The target is a Sel1 repeat family protein from a Methylococcales bacterium, possibly a single domain of it.

Target sequence: MNSIESAQQYLTVAETGDVQAQFTLALMYANGHGGLVKDYIFAHKWATMAAMNGNAEAAMLVELLIPQMTHQAIEESRKMIRNCKSNKL

Starting antibody Fv, numbered sequentially along each chain: VH: EVQLVESGGGLVQPGGSLRLSCAASGFTSRFYSINWVRQAPGKGLEWVANIELITSPKYYVDSVRGRFTISRDNAKNSLYLQMNSLRAEDTAVYYCAREALVPQPGDTPGFDYWGQGTLVTVSS VL: DIQMTQSPSTLSASVGDRVTITCRASQSISNELAWYQQKPRKAPKLLIYKASSLKSGVPSRFSGSGSGTEFTLTISSLQPDDFATYYCQQYLMLPYTFGGGTKVEIK

Folding the sequences together gives this model.
């Protein structure tokens, strides 16, 4: 195993609602860390979820991401967020 | 003005230890990472380690994993690279370099600021 | 890990020449590529990011192109200040990796 810290451990904890894990995972997606390929759609999703749970630094990350994303990418991320909040469709 | 200054290089025997410092100043946002990059004499550049200034994860190239530890002193705005079990192939100039985690207008992706480097020589 | 192969390793050129340096990635890195200039006993200096975007203050004779696996750095009219070693670097994923370097020497 490479020296790169695995994003899987953060994903598991982030899915339970842990705000710091959500924020950490968002940065991993934004930069291609933890064995991930850079993906601003997932970065925006996880940063938004952390921000909604009260993480002010995640809210700043969302503001930094949006100008670098297409409208379509933002909408795709918002669909992912809506699906997570609903638990069901 | 962004500045990065490395220190702590020197001559050390194989198996020895050395601690490098990177003093960072001139920027207030914590949405950066600091990377250590080394260059053996007459050779190319090799990425060594990364620490994000706002989160916990630290990342290392395989050849130093378990031997090098990057850490941060929050009070002094300084970063450290603790190097243990040093080998001859660790001989290099060590740079610290800044990377924007999410570039803002006026920032650039990539390593936009570098220190001057500090030489580590591992020799019997 | 993503390997970066840079060519040529050494290039001799005269002032005024057009210089092209190539860099190949072992897998697609999209446009997450930077070019650095390094002079002897100095730190590298960022020239180009996102494969083709010129960092502020870098002369317009420098340009970059490419996407995916093949990238080039071009100096349209070589100047005395441009004799240096150039490195490409991918920053798509860790570990970040550099090409082996291209030394541009005076002919």
């Amino acid at each position: 195993m490479n020296s790169i810290e695995s994003a899987q451990q953060y994903l598991t904890v982030a899915e339970t609602g842990d705000v710091q894990a959500q924020f950490t995972l968002a940065l991993m997606y934004a930069n291609g860390h933890g064995g991930l390929v850079k993906d601003y759609i997932f970065a925006h999703k996880w940063a938004t979820m952390a921000a909604m749970n009260g993480n002010a630094e995640a809210a700043m990350l969302v503001e930094l991401l949006i100008p670098q994303m297409t409208h379509q990418a933002i909408e795709e991320s918002r669909k992912m967020i809506r699906n997570c909040k609903s638990n069901k469709l | 003005e962004v500045q990065l200054v490395e220190s702590g290089g020197g001559l050390v025997q194989p198996g020895g230890s050395l601690r490098l410092s990177c003093a960072a100043s001139g920027f207030t946002s914590r949405f950066y990472s600091i990377n250590w990059v080394r260059q053996a004499p007459g050779k190319g550049l090799e990425w060594v380690a990364n620490i994000e200034l706002i989160t916990s994860p630290k990342y290392y190239v395989d050849s130093v994993r378990g031997r090098f530890t990057i850490s941060r002193d929050n009070a002094k705005n300084s970063l450290y690279l603790q190097m243990n079990s040093l080998r001859a192939e660790d001989t290099a100039v060590y740079y610290c370099a800044r990377e924007a985690l999410v570039p803002q207008p006026g920032d650039t992706p990539g390593f936009d600021y570098w220190g001057q480097g500090t030489l580590v020589t591992v020799s019997s | 890990d993503i390997q970066m192969t840079q060519s040529p390793s050494t290039l001799s050129a005269s002032v005024g020449d057009r210089v092209t340096i190539t860099c190949r990635a072992s897998q697609s890195i999209s446009n997450e590529l930077a070019w650095y200039q390094q002079k002897p006993r100095k730190a590298p200096k960022l020239l180009i990011y996102k494969a083709s975007s010129l960092k502020s203050g870098v002369p317009s004779r420098f340009s970059g192109s490419g996407s995916g696996t093949e990238f080039t750095l071009t100096i349209s009219s070589l100047q005395p200040d441009d004799f240096a070693t150039y490195y490409c670097q991918q920053y798509l994923m860790l570990p970040y990796t550099f090409g082996g370097g291209t030394k541009v020497e005076i002919k």

All structures and binding outcomes here are computational estimates, and none has been measured.

The first candidate, heavy-chain T55I, underperforms the starting design in silico. In CDR-H2, T55 rests against target F23 and L27. Isoleucine might seem to suit these hydrophobic neighbours, but the variant cannot be placed reliably on the target, so its contacts offer no explanation. The starting design remains the running best.

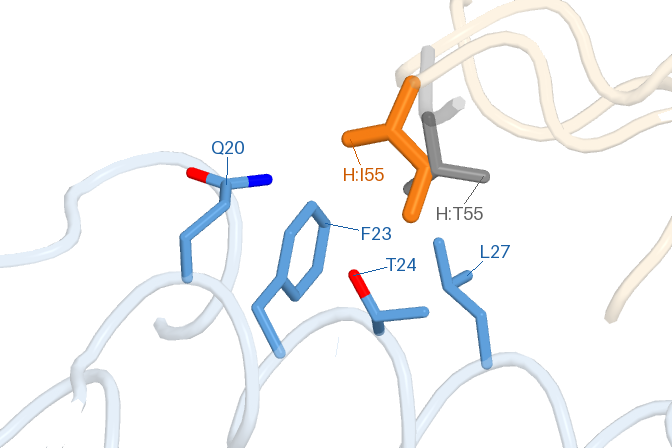
Heavy-chain T55I near target F23, T24 and L27, with the old side chain gray, the new one orange and target residues blue. These views use one predicted model apiece and draw its polar contacts as dashes; some don't hold up in repeat predictions, and the text doesn't count them.

Heavy-chain V102S is predicted to bind worse and is dropped. V102, in CDR-H3, lies against L61 and L64 on a target helix. The serine variant has no dependable modelled pose, though a smaller, polar side chain would plausibly cover those leucines less well.

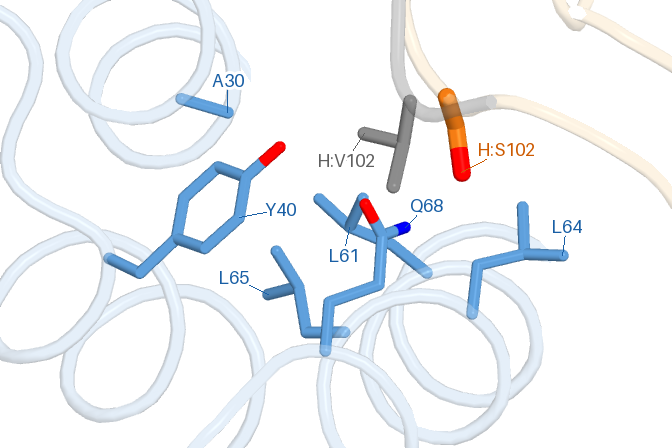
Heavy-chain V102S laid onto the earlier design's pose, near target L61, L64 and L65.

Heavy-chain V102Y brings a predicted loss. A large aromatic ring replaces the compact valine beside target L61 and L64, and how this variant sits is uncertain. There may be too little room for the ring, and valine stays.

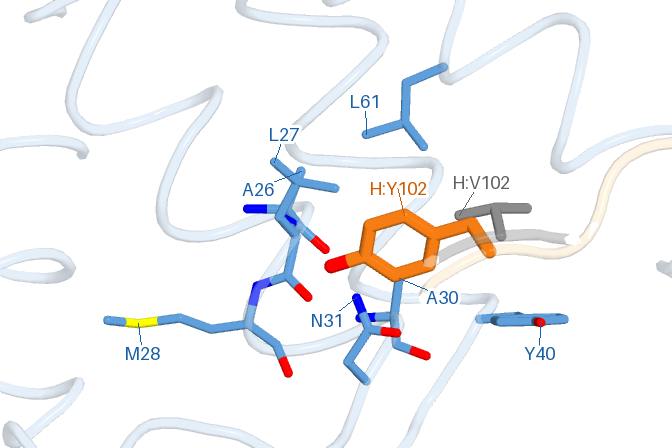
Heavy-chain V102Y laid onto the earlier design's pose, near target L27, N31, Y40 and L61.

With heavy-chain V102W, the candidate underperforms in silico and is set aside. No trustworthy pose emerges to compare with valine's fit against target L61 and L64. Since tryptophan is hydrophobic, the result suggests that size and shape matter here as well as a nonpolar surface.

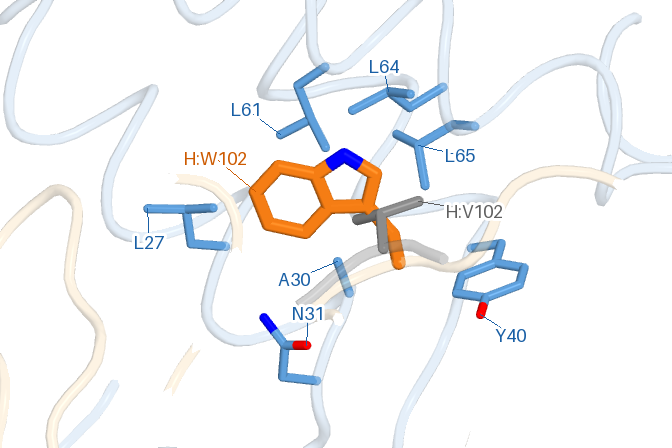
Heavy-chain V102W with target Y40, L61, L64 and L65.

Heavy-chain E52L outperforms the starting design in silico and becomes the running best. In CDR-H2, E52 both touches and hydrogen-bonds to H33 in a target loop. Leucine keeps the contact without the bond. Light-chain Y96 also loses its hydrogen bond to that histidine, and heavy-chain T55 loses touch with target F23. One reading is that burying a charged glutamate costs more than these interactions repay, whereas leucine covers the histidine ring without that penalty.

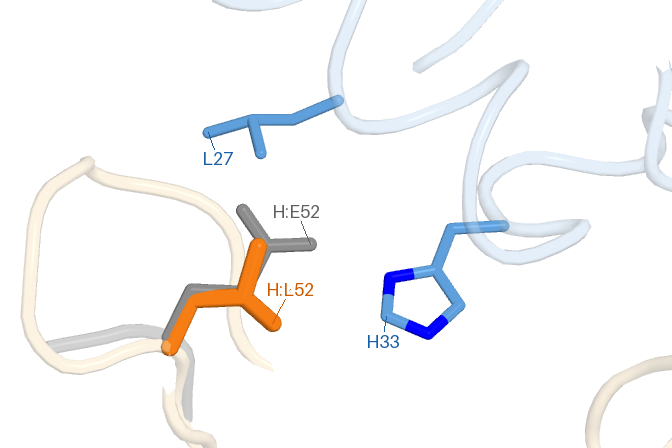
Heavy-chain E52L with target L27 and H33.

Heavy-chain T55I, now made alongside L52, leaves predicted binding about level. In this running best, threonine hydrogen-bonds to target T24 and touches L27. Isoleucine gives up the bond but lies against target F23, T24 and L27, which may be an even trade. The edit is not kept, although its earlier loss shows that one substitution can fare differently in different backgrounds.

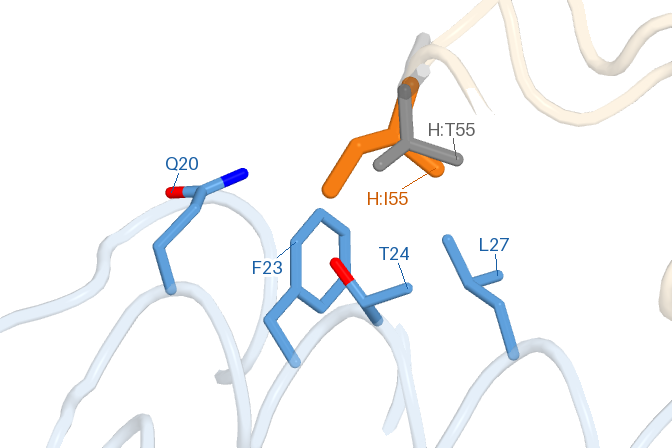
Heavy-chain T55I with target Q20, F23, T24 and L27.

Heavy-chain Y59R makes no clear difference in silico. The CDR-H2 tyrosine lies along target H33 and G34 and hydrogen-bonds to the G34 backbone, while arginine keeps only H33. Neighbouring heavy-chain residues gain contacts, including a backbone hydrogen bond from K58 to target H33. Against that, heavy-chain V102 leaves target L61 and light-chain E32 loses its salt bridge to target K38. These shifts may cancel, and tyrosine stays.

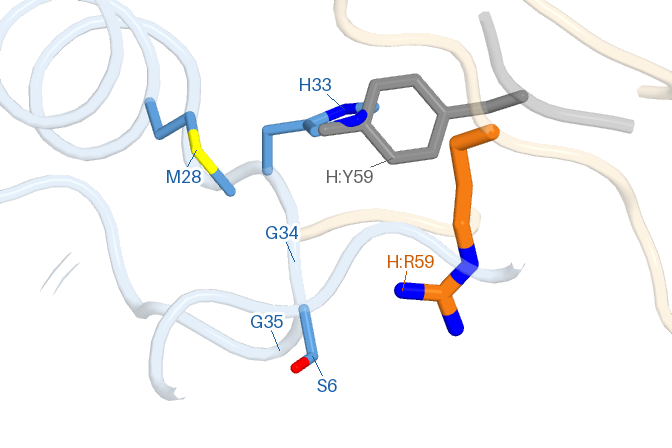
Heavy-chain Y59R with target M28, H33, G34 and G35.

Heavy-chain V102T is a predicted loss and is discarded. Threonine has nearly the shape of valine and meets the same target residues, L61, L64 and L65. Elsewhere, heavy-chain T55 gains target F23 and heavy-chain P57 loses target T24. The likely cost is a hydroxyl placed among leucines that cannot hydrogen-bond to it. Together with serine, tyrosine and tryptophan, this points to a site that prefers a compact, wholly nonpolar side chain.

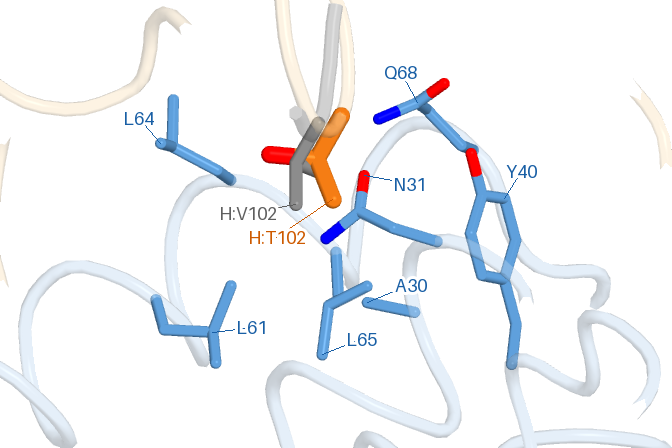
Heavy-chain V102T with target L61, L64, L65 and Q68.

For heavy-chain R30Y, predicted binding is essentially unchanged. In the running best this CDR-H1 arginine only grazes target M60, whereas tyrosine settles against E57 and M60. Heavy-chain N50 also gains a hydrogen bond to target N31, and heavy-chain L52 and T55 reach target N31 and F23, respectively. The added contacts bring no evident benefit, so arginine is retained.

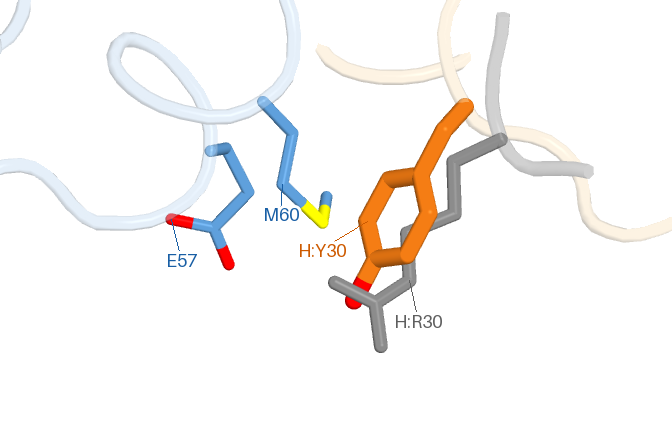
Heavy-chain R30Y with target E57 and M60.

Heavy-chain P103H performs much like the running best in silico. The CDR-H3 proline hydrogen-bonds to target Q68 through its backbone, and histidine also bonds to Q68. Keeping that link may be why such different residues come out even. The edit is not carried forward.

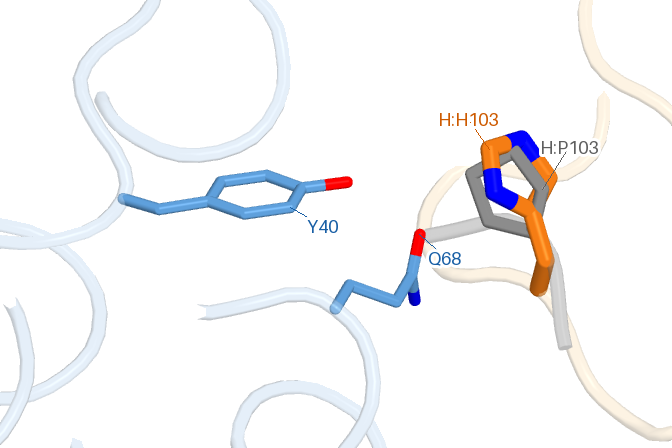
Heavy-chain P103H with target Y40 and Q68.

The heavy-chain F31H candidate is predicted to bind worse. From CDR-H1, F31 sits in a hydrophobic patch formed by target F23, L27, M60, L61 and L64. Histidine merely brushes M60. Heavy-chain I54 also loses target F23 and E57, and heavy-chain T55 loses target L27, with only scattered gains elsewhere. A smaller, more polar ring seems unable to fill the patch or support the neighbouring contacts, so phenylalanine stays.

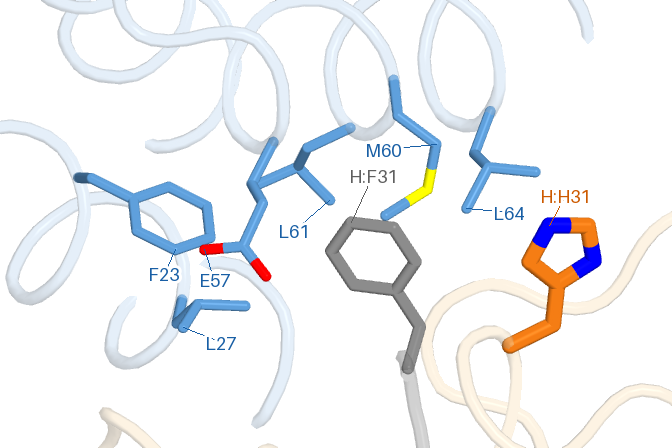
Heavy-chain F31H with target F23, L27, M60, L61 and L64.

Light-chain L92M yields a predicted gain and joins heavy-chain E52L in the running best. Both leucine and methionine at this CDR-L3 position lean on V37 in the target loop. The flexible methionine may fit that valine more comfortably. However, the only new interaction is a hydrogen bond from heavy-chain T55 to target Q20, and the contacts do not clearly account for the result.

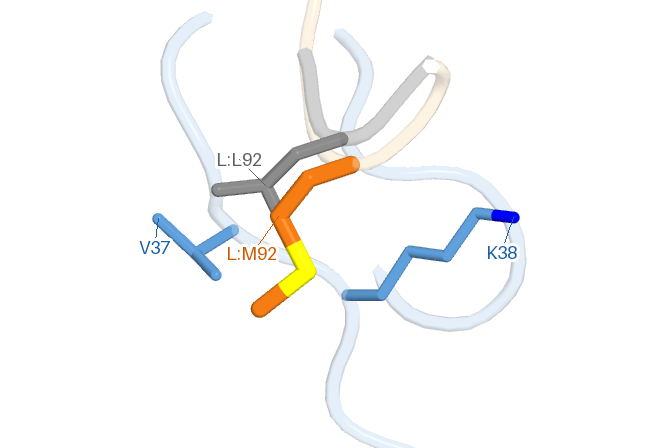
Light-chain L92M with target V37 and K38.

Heavy-chain L101D underperforms by a wide margin in silico and is dropped. L101, in CDR-H3, touches target L27 and N31 and hydrogen-bonds to N31 through its backbone. Aspartate still touches N31 but loses the bond and the L27 contact. Heavy-chain T55 also loses its hydrogen bonds to target Q20 and T24, and heavy-chain P57 leaves target M28. New contacts, including a bond from light-chain Y96 to the target N31 backbone, do not compensate. A partly buried negative charge in place of a nonpolar contact is a likely cause.

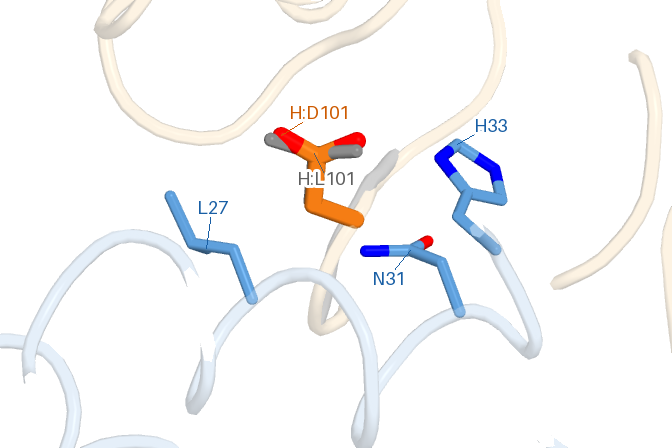
Heavy-chain L101D with target L27, N31 and H33.

Heavy-chain Y59L is predicted to bind worse, and tyrosine is kept. Here Y59 spans target E5, H33 and G34, while leucine only skims I4 and H33. Heavy-chain L52 and P57 lose target L27 and Y10, respectively, and heavy-chain T55 no longer bonds to target Q20. Since arginine was tolerated, the position may need a side chain with enough reach and a flat group to lie against the target histidine.

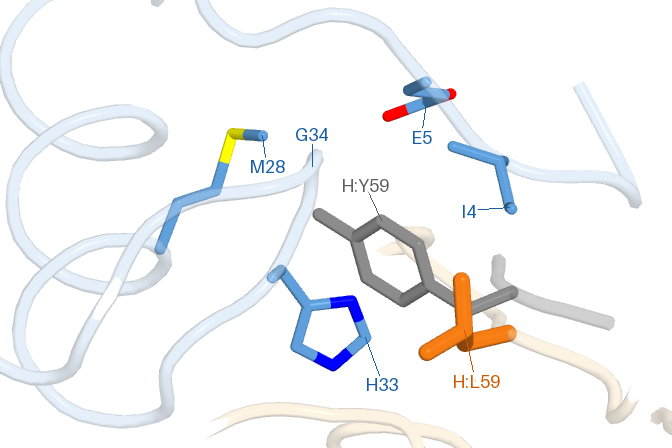
Heavy-chain Y59L with target I4, E5, H33 and G34.

Heavy-chain P57L delivers a large predicted gain and enters the running best. The CDR-H2 proline contacts target E5, Y10, T24 and M28, yet leucine has only glancing contact with Y10 and T24. Heavy-chain F31 loses target L27, and heavy-chain T55 loses its bonds to target Q20 and T24. Across the interface, light-chain M92 gains a backbone-to-backbone hydrogen bond with target K38. Removing proline's constraint might let the Fv seat differently, but the local contacts do not explain the gain.

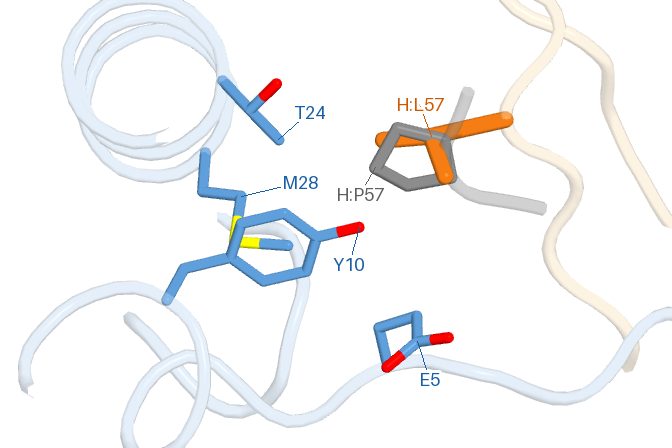
Heavy-chain P57L with target E5, Y10, T24 and M28.

Heavy-chain Y59F is about neutral in silico and is not adopted. In this background tyrosine touches only target H33, while phenylalanine also reaches E5 and M28. The hydroxyl appears dispensable, consistent with the idea that reach and a flat surface matter more here.

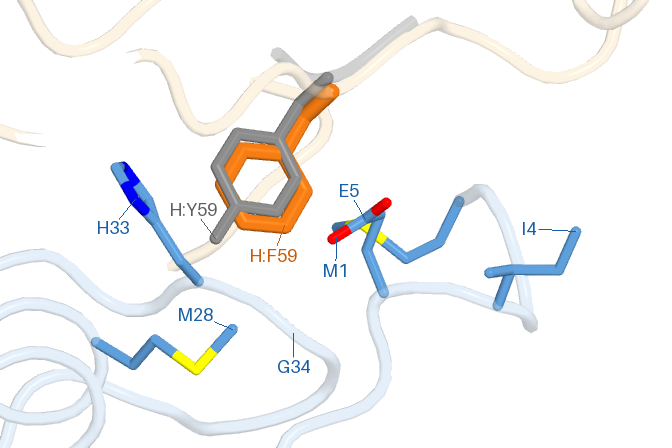
Heavy-chain Y59F with target E5, M28 and H33.

The overall best design carries heavy-chain E52L + P57L and light-chain L92M. It is predicted to bind far better than the starting design, and its interface is modelled with confidence.

Final sequence: VH: EVQLVESGGGLVQPGGSLRLSCAASGFTSRFYSINWVRQAPGKGLEWVANILLITSLKYYVDSVRGRFTISRDNAKNSLYLQMNSLRAEDTAVYYCAREALVPQPGDTPGFDYWGQGTLVTVSS VL: DIQMTQSPSTLSASVGDRVTITCRASQSISNELAWYQQKPRKAPKLLIYKASSLKSGVPSRFSGSGSGTEFTLTISSLQPDDFATYYCQQYMMLPYTFGGGTKVEIK

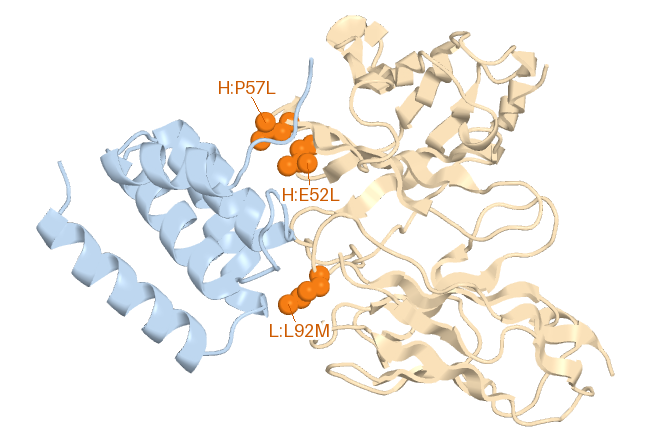
The whole final complex, with the target pale blue, the binder pale orange and side chains that differ from the start as orange spheres.

On the target's helices, the predictions favor nonpolar side chains of well-matched size. Heavy-chain position 31 suits phenylalanine, which covers target F23, M60, L61 and L64, with heavy-chain I54 and T55 also meeting F23. Heavy-chain 102 suits compact valine against target L61, L64 and L65, and heavy-chain 101 suits leucine beside target N31. Histidine at heavy-chain 31, aspartate at 101, and polar or bulky replacements at 102 are best avoided.

Around target H33, the predictions favor leucine over glutamate at heavy-chain 52, and tyrosine, phenylalanine or arginine over leucine at heavy-chain 59. They also prefer methionine at light-chain 92, beside target V37, and strongly prefer leucine to proline at heavy-chain 57, though the reasons for both remain uncertain.

The final model has backbone hydrogen bonds from light-chain M92 and L94 to target K38 and G32, and from heavy-chain L101 and P103 to target N31 and Q68. Salt bridges join light-chain E32 to target K38 and heavy-chain R30 to target E57, although heavy-chain positions 30 and 103 each tolerated a substitution. Overall, the predictions favor a close nonpolar fit without buried charge, and added contacts alone are a poor guide to improvement.